# Side-chain swaps in a nanobody against a Porphyromonas DUF1858 protein

The target was a DUF1858 domain-containing protein from Porphyromonas.

Target sequence: MTDTTPLLITPETKVGTMLDRYPELIDTLVSLSDRYRNLTNPILRKSVAPRTPLKLAAQMGGVDLALLVNTLRQAVGQPLLDLPK

Starting nanobody, numbered sequentially along the chain: EVQLVESGGGVVQPGGSLRLSCAASGFTFSSYDMYWYRQAAGIERELIASISSEGETHYVDSVKGRFTISRDNSENTMYLQMNSLRAEDTGLYYCAKVPYEDLLLAPLFFPESLVWGQGTLVTVSS

In silico complex, binder last:
């Protein structure tokens, strides 16, 4: 049984850790930017995504950080964060 | 000059085997993660296998259990052993590396910036 402690989605959260806990979020990510499409490749999901915090994913994907984090939080039922723009 | 040269492709019947090689030069091979991609006609290049500088391997589901990536750092060479080949494995096979060891995000966000070989053709046909 995996740890049932909720994984809080923040700018520091690693994409790989998030997708391991909430695999359904891959579709949410790709809907925000086509640049995330390579996360559907399990090699990159296992080798690169664990090293990629959401703040870097936002920068590289061309997505506003607050939009990225809060869209993901809303999708899993977490309260929205008040993040700088 | 950085070079990656693939070899070992050919024509093989379904169920057959091939071993591909990627000979590397012009950089510190042992410090780099290495990648195999393949490209069928009319489709984007697909990452199918990786091997870290420490030897950790990963595969996509379509090749897992049939393909084995390996490396020999003393020979500056990466390999892909391909067994139980199927018609859908037909395509050009490329080895690739990130341009610098600290650009690990390049395969995820900027695969066009990778260093590529010229490719070796694998044809699986009865």
């Amino acid at each position: 049984m995996t740890d049932t402690t909720p994984l809080l989605i923040t700018p520091e959260t690693k994409v790989g850790t998030m997708l391991d806990r909430y695999p359904e979020l891959i579709d949410t990510l790709v809907s925000l930017s086509d640049r995330y499409r390579n996360l559907t490749n399990p090699i990159l999901r296992k080798s690169v995504a664990p090293r990629t915090p959401l703040k870097l994913a936002a920068q590289m994907g061309g997505v506003d950080l607050a939009l990225l984090v809060n869209t993901l939080r809303q999708a899993v039922g977490q309260p929205l964060l008040d993040l700088p723009k | 000059e950085v070079q990656l040269v693939e070899s070992g492709g050919g024509v093989v019947q379904p169920g057959g085997s091939l071993r591909l090689s990627c000979a590397a030069s012009g950089f510190t091979f042992s410090s780099y993660d290495m990648y195999w991609y393949r490209q069928a006609a009319g489709i984007e290049r697909e990452l199918i296998a990786s091997i870290s500088s420490e030897g950790e391997t990963h595969y996509v589901d379509s090749v897992k259990g049939r393909f084995t990536i390996s490396r020999d750092n003393s020979e500056n060479t990466m390999y892909l052993q391909m067994n139980s080949l199927r018609a859908e494995d037909t395509g050009l096979y490329y080895c690739a590396k990130v341009p610098y060891e600290d650009l690990l995000l390049a395969p995820l966000f900027f695969p066009e910036s990778l260093v590529w070989g010229q490719g070796t053709l694998v044809t699986v046909s009865s």

All structures and outcomes here were computed predictions, and none was tested at the bench.

## Proline in place of Ser53, alanine in place of Leu104

With proline in place of the binder's Ser53 and alanine in place of its Leu104, predicted target engagement was comparable to that of the starting design. Position 53, in CDR2, made no lasting contact either way. In CDR3, Leu104 had rested against target Arg51, whereas alanine only grazed Arg51 and Val48. The pair was tolerated, but the start remained the parent sequence.

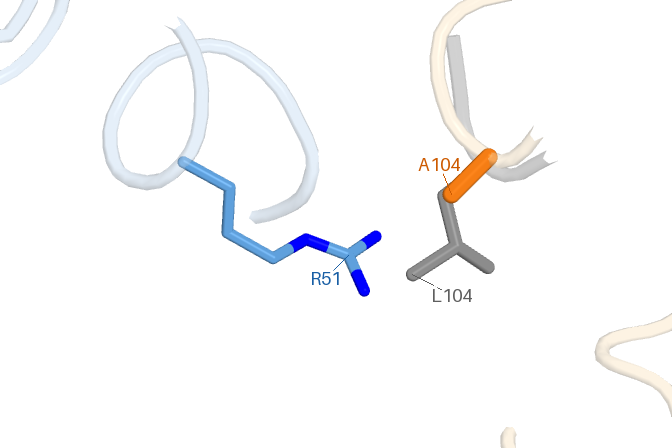
Alanine (orange) in place of Leu104 (gray), with target Arg51 in blue. These views use one predicted model apiece and draw its polar contacts as dashes; the description keeps to bonds found in a majority of the models.

## Tryptophan in place of His58

Next came tryptophan in place of His58, which greatly worsened predicted binding. This CDR2 histidine had lain against Ile43 and Lys46 on a target helix, and the mutant could not be placed with confidence. The indole may have been too bulky for that surface.

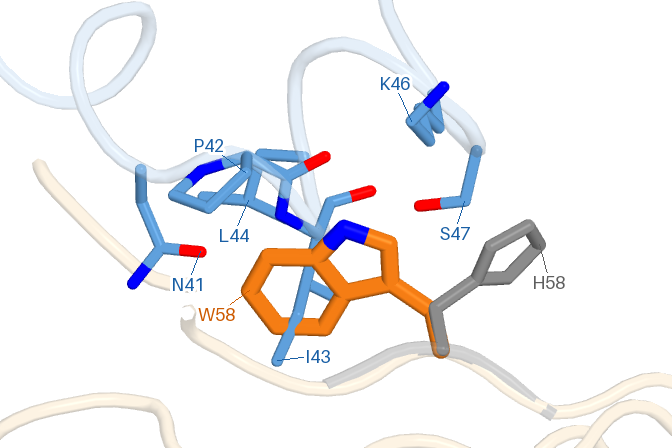
Tryptophan in place of His58, laid onto the parent's pose near target Ile43, Lys46 and Ser47.

## Isoleucine in place of Phe109

The binder with isoleucine in place of Phe109 was predicted to grip about as tightly as the parent sequence, which was retained. The CDR3 phenylalanine had sat among target Tyr36, Thr52, Ala57 and Met60. Isoleucine kept Tyr36 and Met60 and picked up Arg35. A new salt bridge from binder Asp33 to target Arg51 may have offset the lost packing.

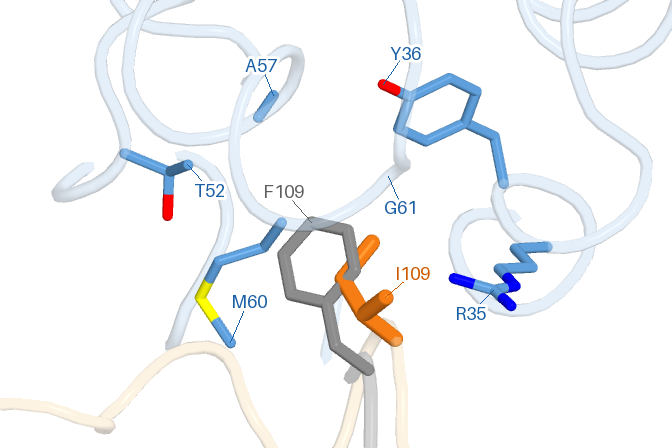
Isoleucine in place of Phe109, among target Arg35, Tyr36, Thr52, Ala57 and Met60.

## Valine in place of Leu104, tyrosine in place of Phe109

The mutant with valine in place of Leu104 and tyrosine in place of Phe109 was one to drop, with weaker predicted binding. The original CDR3 residues had covered target Arg51 and the patch around Tyr36 and Met60, respectively. No reliable pose emerged, and this mutant alone could not show which swap was responsible.

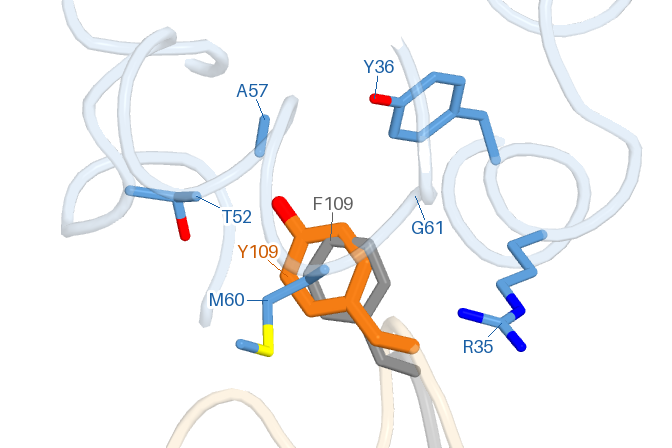
Tyrosine in place of Phe109, with target Tyr36, Thr52, Ala57 and Met60.

## Phenylalanine in place of Tyr59

In the model, phenylalanine in place of Tyr59 appeared to leave binding no better or worse. This CDR2 tyrosine had only brushed target Pro42 and Ile43, and phenylalanine still brushed Ile43. The hydroxyl seemed dispensable at so marginal a contact, and the parent sequence stayed as it was.

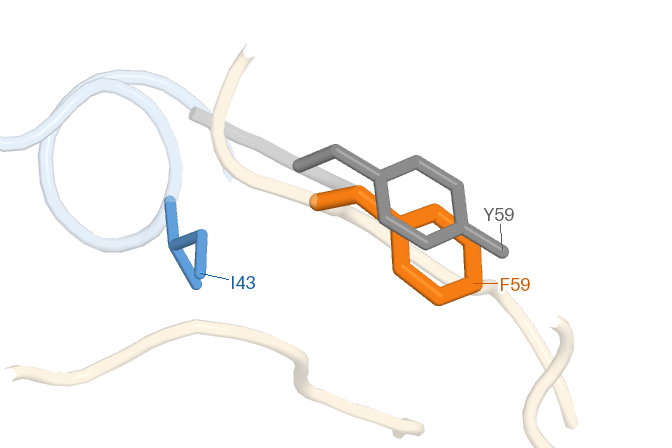
Phenylalanine in place of Tyr59, beside target Ile43.

## Isoleucine in place of Leu104

Computationally, the binder carrying isoleucine in place of Leu104 bound better, and it became the parent sequence. Both isomers leaned on Arg51 in a target loop, so the contacts did not explain the gain. Branching nearer the backbone might have steadied CDR3 while preserving bulk. Valine branches there too, but it had been tried only alongside another swap.

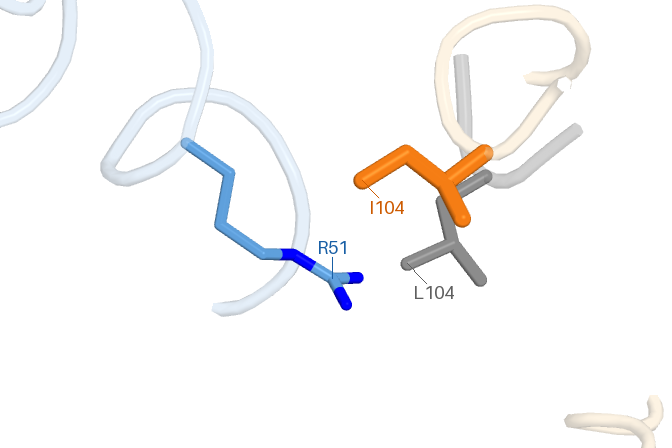
Isoleucine in place of Leu104, beside target Arg51.

## Lysine in place of His58, tyrosine in place of Leu105

The effect of lysine in place of His58 and tyrosine in place of Leu105 was a large improvement in predicted engagement, and both were carried forward. In the parent sequence, His58 had met only target Ile43, while lysine lay along Ile43, Lys46 and Ser47. A slender, flexible chain plausibly followed this helix better than the bulky tryptophan had.

In CDR3, tyrosine kept the leucine's contacts with target Thr52 and Leu56, added Val48, and hydrogen-bonded to the backbone of Arg51. A ring with a polar tip seemed well suited to a nonpolar surface bordered by accessible loop backbone. Elsewhere, binder Pro107 settled against target Leu44, and target Arg35 gained a backbone hydrogen bond with binder Phe109 and a salt bridge with binder Glu112. Neither swap was tried alone, so the credit belonged to the pair.

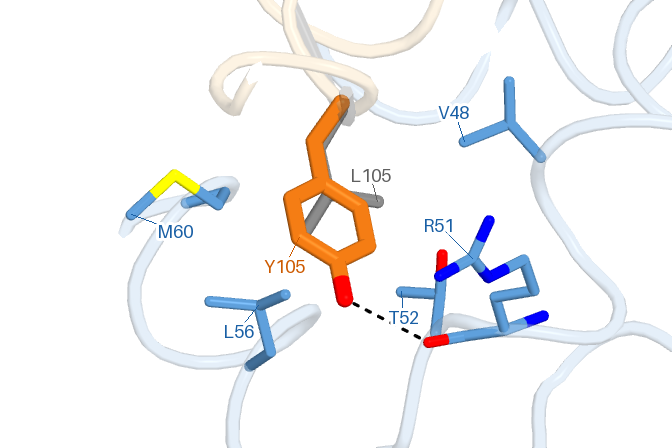
Tyrosine in place of Leu105, with target Val48, Arg51, Thr52 and Leu56.

## Phenylalanine in place of Leu108

Then came phenylalanine in place of Leu108, which sharply worsened modelled binding. The CDR3 leucine had nestled among target Asn38, Leu39, Leu44 and Val48, with a backbone hydrogen bond to Asn38. Phenylalanine kept all of this except Leu44, but the bridge from binder Glu112 to target Arg35 also disappeared. The larger ring may have nudged the loop out of position.

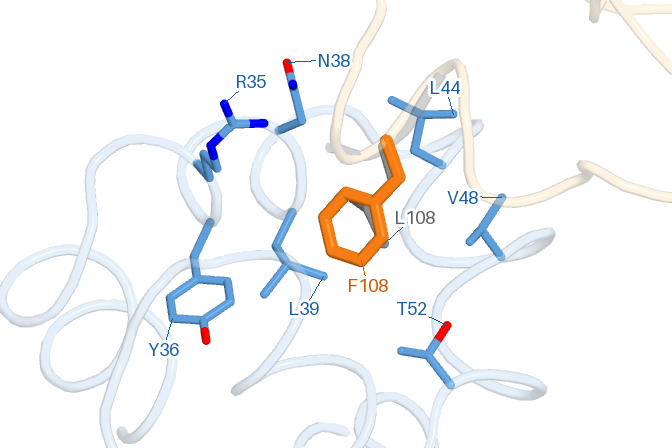
Phenylalanine in place of Leu108, among target Asn38, Leu39, Leu44 and Val48.

## Tyrosine in place of Glu112

The form with tyrosine in place of Glu112 was predicted to hold the target less tightly than the parent sequence. This CDR3 glutamate had paired with target Arg35, whereas the uncharged tyrosine found no stable partner. The backbone hydrogen bond from binder Phe109 to Arg35 went too, suggesting that the salt bridge helped seat the neighbouring stretch of loop.

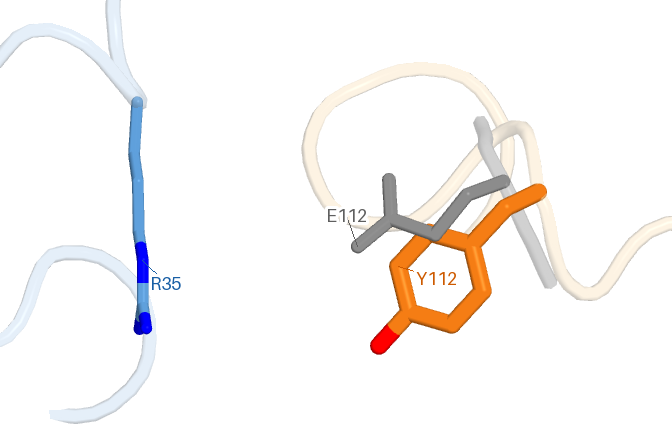
Tyrosine in place of Glu112, with target Arg35.

## Arginine in place of Tyr59

The mutant with arginine in place of Tyr59 brought no real gain or loss in predicted binding and was not kept. Tyrosine had skimmed target Pro42 and Ile43, and arginine skimmed only Ile43. Since both phenylalanine and a charged residue were tolerated, this side chain probably contributed little.

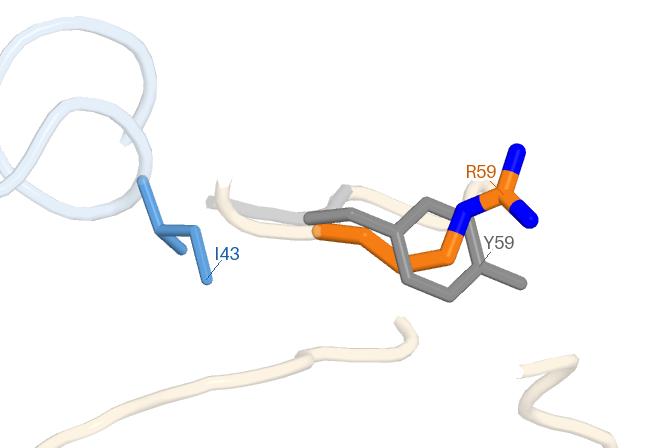
Arginine in place of Tyr59, beside target Ile43.

## Histidine in place of Ser50, tyrosine in place of Glu112

In the model, histidine in place of Ser50 together with tyrosine in place of Glu112 left the nanobody far worse at binding. As before, Tyr112 made no lasting contact, and both the salt bridge and the backbone hydrogen bond to target Arg35 were lost. In CDR2, histidine pressed against target Ile43, which serine had scarcely reached. The tyrosine alone had cost less in the same parent sequence, so histidine probably added to the damage, perhaps by crowding the helix.

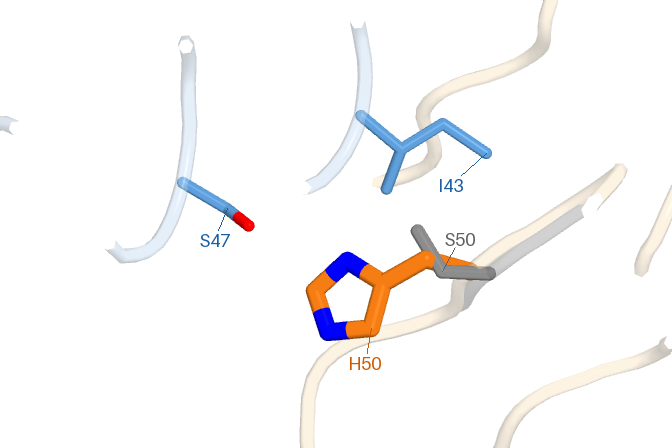
Histidine in place of Ser50, near target Ile43 and Ser47.

## Serine in place of Phe110

Computationally, the binder carrying serine in place of Phe110 bound less well than the parent sequence. The CDR3 ring had covered target Arg35 and Met60, and serine made only glancing contact with either. A small polar group presumably could not replace a broad face lying against methionine and the aliphatic stem of arginine.

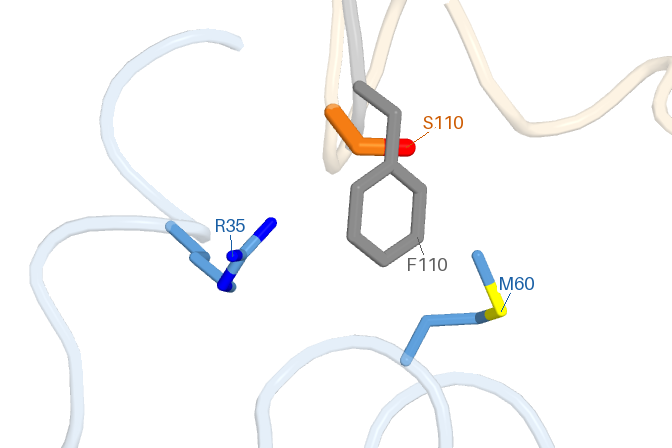
Serine in place of Phe110, with target Arg35 and Met60.

## Valine in place of Phe109

The effect of valine in place of Phe109 was a large reduction in predicted engagement. Valine kept only target Met60, giving up Tyr36, Thr52, Ala57 and the backbone hydrogen bond to Arg35. Although binder Tyr105 gained packing against target Arg51, binder Pro107 and Leu108 lost theirs against target Leu44 and Asn38, respectively. The salt bridge from framework Glu44 to target Arg37 also broke. Valine was probably too short to anchor the loop. The larger isoleucine had been tolerated, though in an earlier parent sequence.

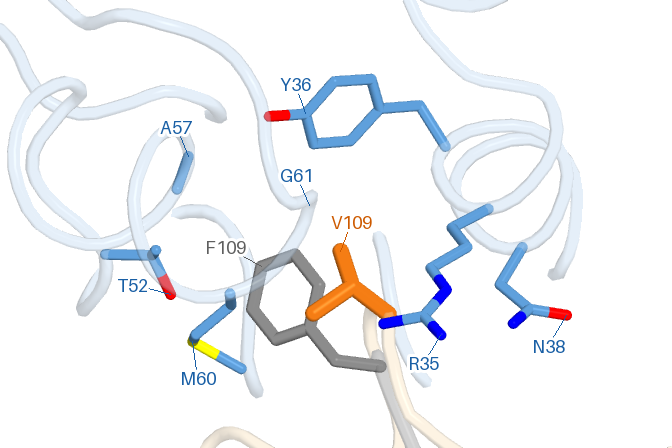
Valine in place of Phe109, with target Arg35, Tyr36, Thr52, Ala57 and Met60.

## Tyrosine in place of Phe109

Tyrosine in place of Phe109, this time on its own, made predicted binding much worse. It retained the backbone hydrogen bond to target Arg35 and the packing against Tyr36, Thr52, Ala57 and Met60, so the contacts offered no explanation. One possibility was the cost of burying a hydroxyl in a snug, largely nonpolar site, which would also fit the earlier double mutant containing this swap.

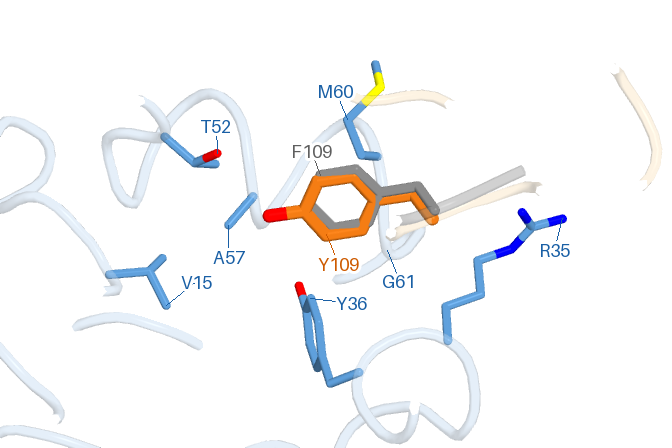
Tyrosine in place of Phe109, among target Val15, Arg35, Tyr36, Thr52, Ala57 and Met60.

## Leucine in place of Ala106

The form with leucine in place of Ala106 was predicted to grip more tightly, and it became the parent sequence. Neither residue made a persistent contact with the target, so any benefit was presumably indirect. The larger side chain may have supported the bound shape of CDR3.

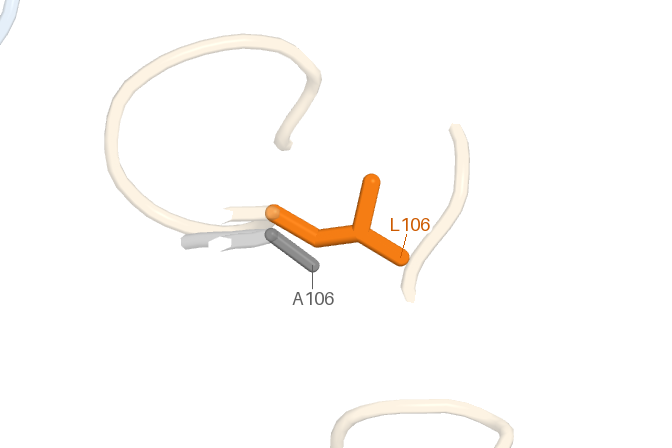
Leucine in place of Ala106, with no target residue near enough to be drawn.

## Asparagine in place of Pro107

The mutant with asparagine in place of Pro107 was one to discard, with far weaker predicted binding. Both residues lay against target Leu44, and binder Ile104 even gained contact with target Val48, so lost contacts were not the explanation. Proline restricts the backbone and offers a nonpolar ring, and either property may have mattered in this part of CDR3.

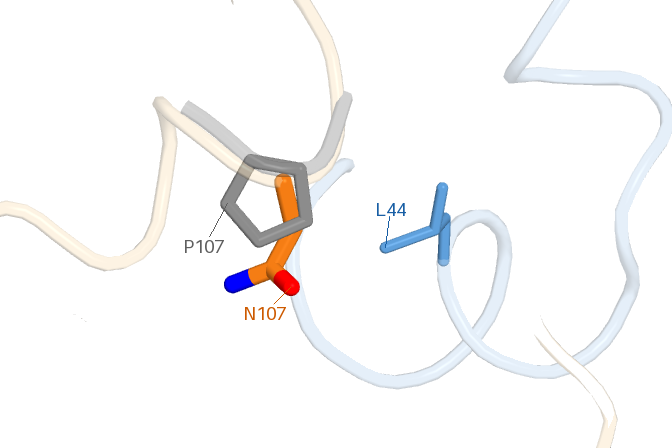
Asparagine in place of Pro107, beside target Leu44.

## Glycine in place of Phe109

In the model, glycine in place of Phe109 left the nanobody much worse at binding, with no trustworthy placement on the target. The swap removed the whole side chain that had sat among target Tyr36, Thr52, Ala57 and Met60, and probably loosened the loop as well. As with valine, the result suggested that this site needed substantial nonpolar bulk.

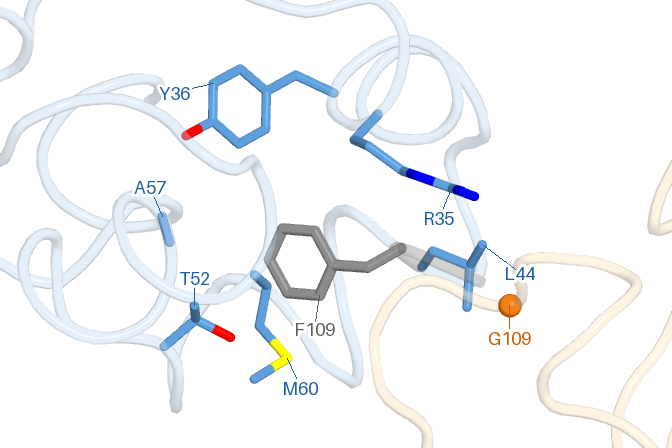
Glycine in place of Phe109, laid onto the parent's pose near target Tyr36, Thr52, Ala57 and Met60.

## Lys58, Ile104, Tyr105 and Leu106 together

The best design of the series carried lysine in place of His58, isoleucine in place of Leu104, tyrosine in place of Leu105 and leucine in place of Ala106. Its predicted binding was far better than that of the start, and its interface was modelled with confidence.

Final sequence: EVQLVESGGGVVQPGGSLRLSCAASGFTFSSYDMYWYRQAAGIERELIASISSEGETKYVDSVKGRFTISRDNSENTMYLQMNSLRAEDTGLYYCAKVPYEDLIYLPLFFPESLVWGQGTLVTVSS

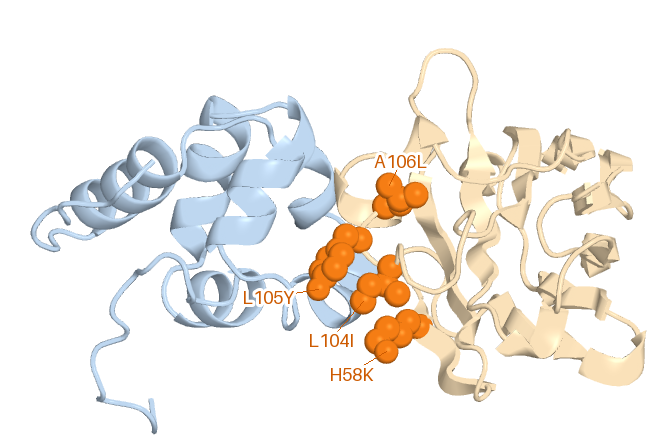
The whole final complex, with the target pale blue, the binder pale orange and the side chains that differ from the start as orange spheres.

## What the predictions favoured against this target

The predictions favoured a largely hydrophobic CDR3 with closely fitted side chains. Phe109 occupied the patch around target Tyr36 and Met60, with Phe110 alongside on Arg35 and Met60. Leucine suited position 108, against target Leu39 and Val48, and proline suited 107, against target Leu44. An acidic residue at 112 paired with target Arg35. Isoleucine at 104 and leucine at 106 each helped, for reasons the contacts did not reveal.

Tyrosine at 105, reaching the backbone of target Arg51, was favoured jointly with a flexible lysine at 58 along the target's Ile43 helix. The framework also took part, although these positions were never varied: Glu44 paired with target Arg37, and Leu47 and Val60 covered the target stretch from Asn41 to Leu44. Binder position 59 was permissive.

The predictions argued against larger rings at binder positions 58 and 108, probably against histidine at 50, and against giving up Pro107, the ring at 110 or the charge at 112. At 109 they disfavoured both a small residue and an added hydroxyl. Only isoleucine matched phenylalanine there, and it was tried only in the starting design.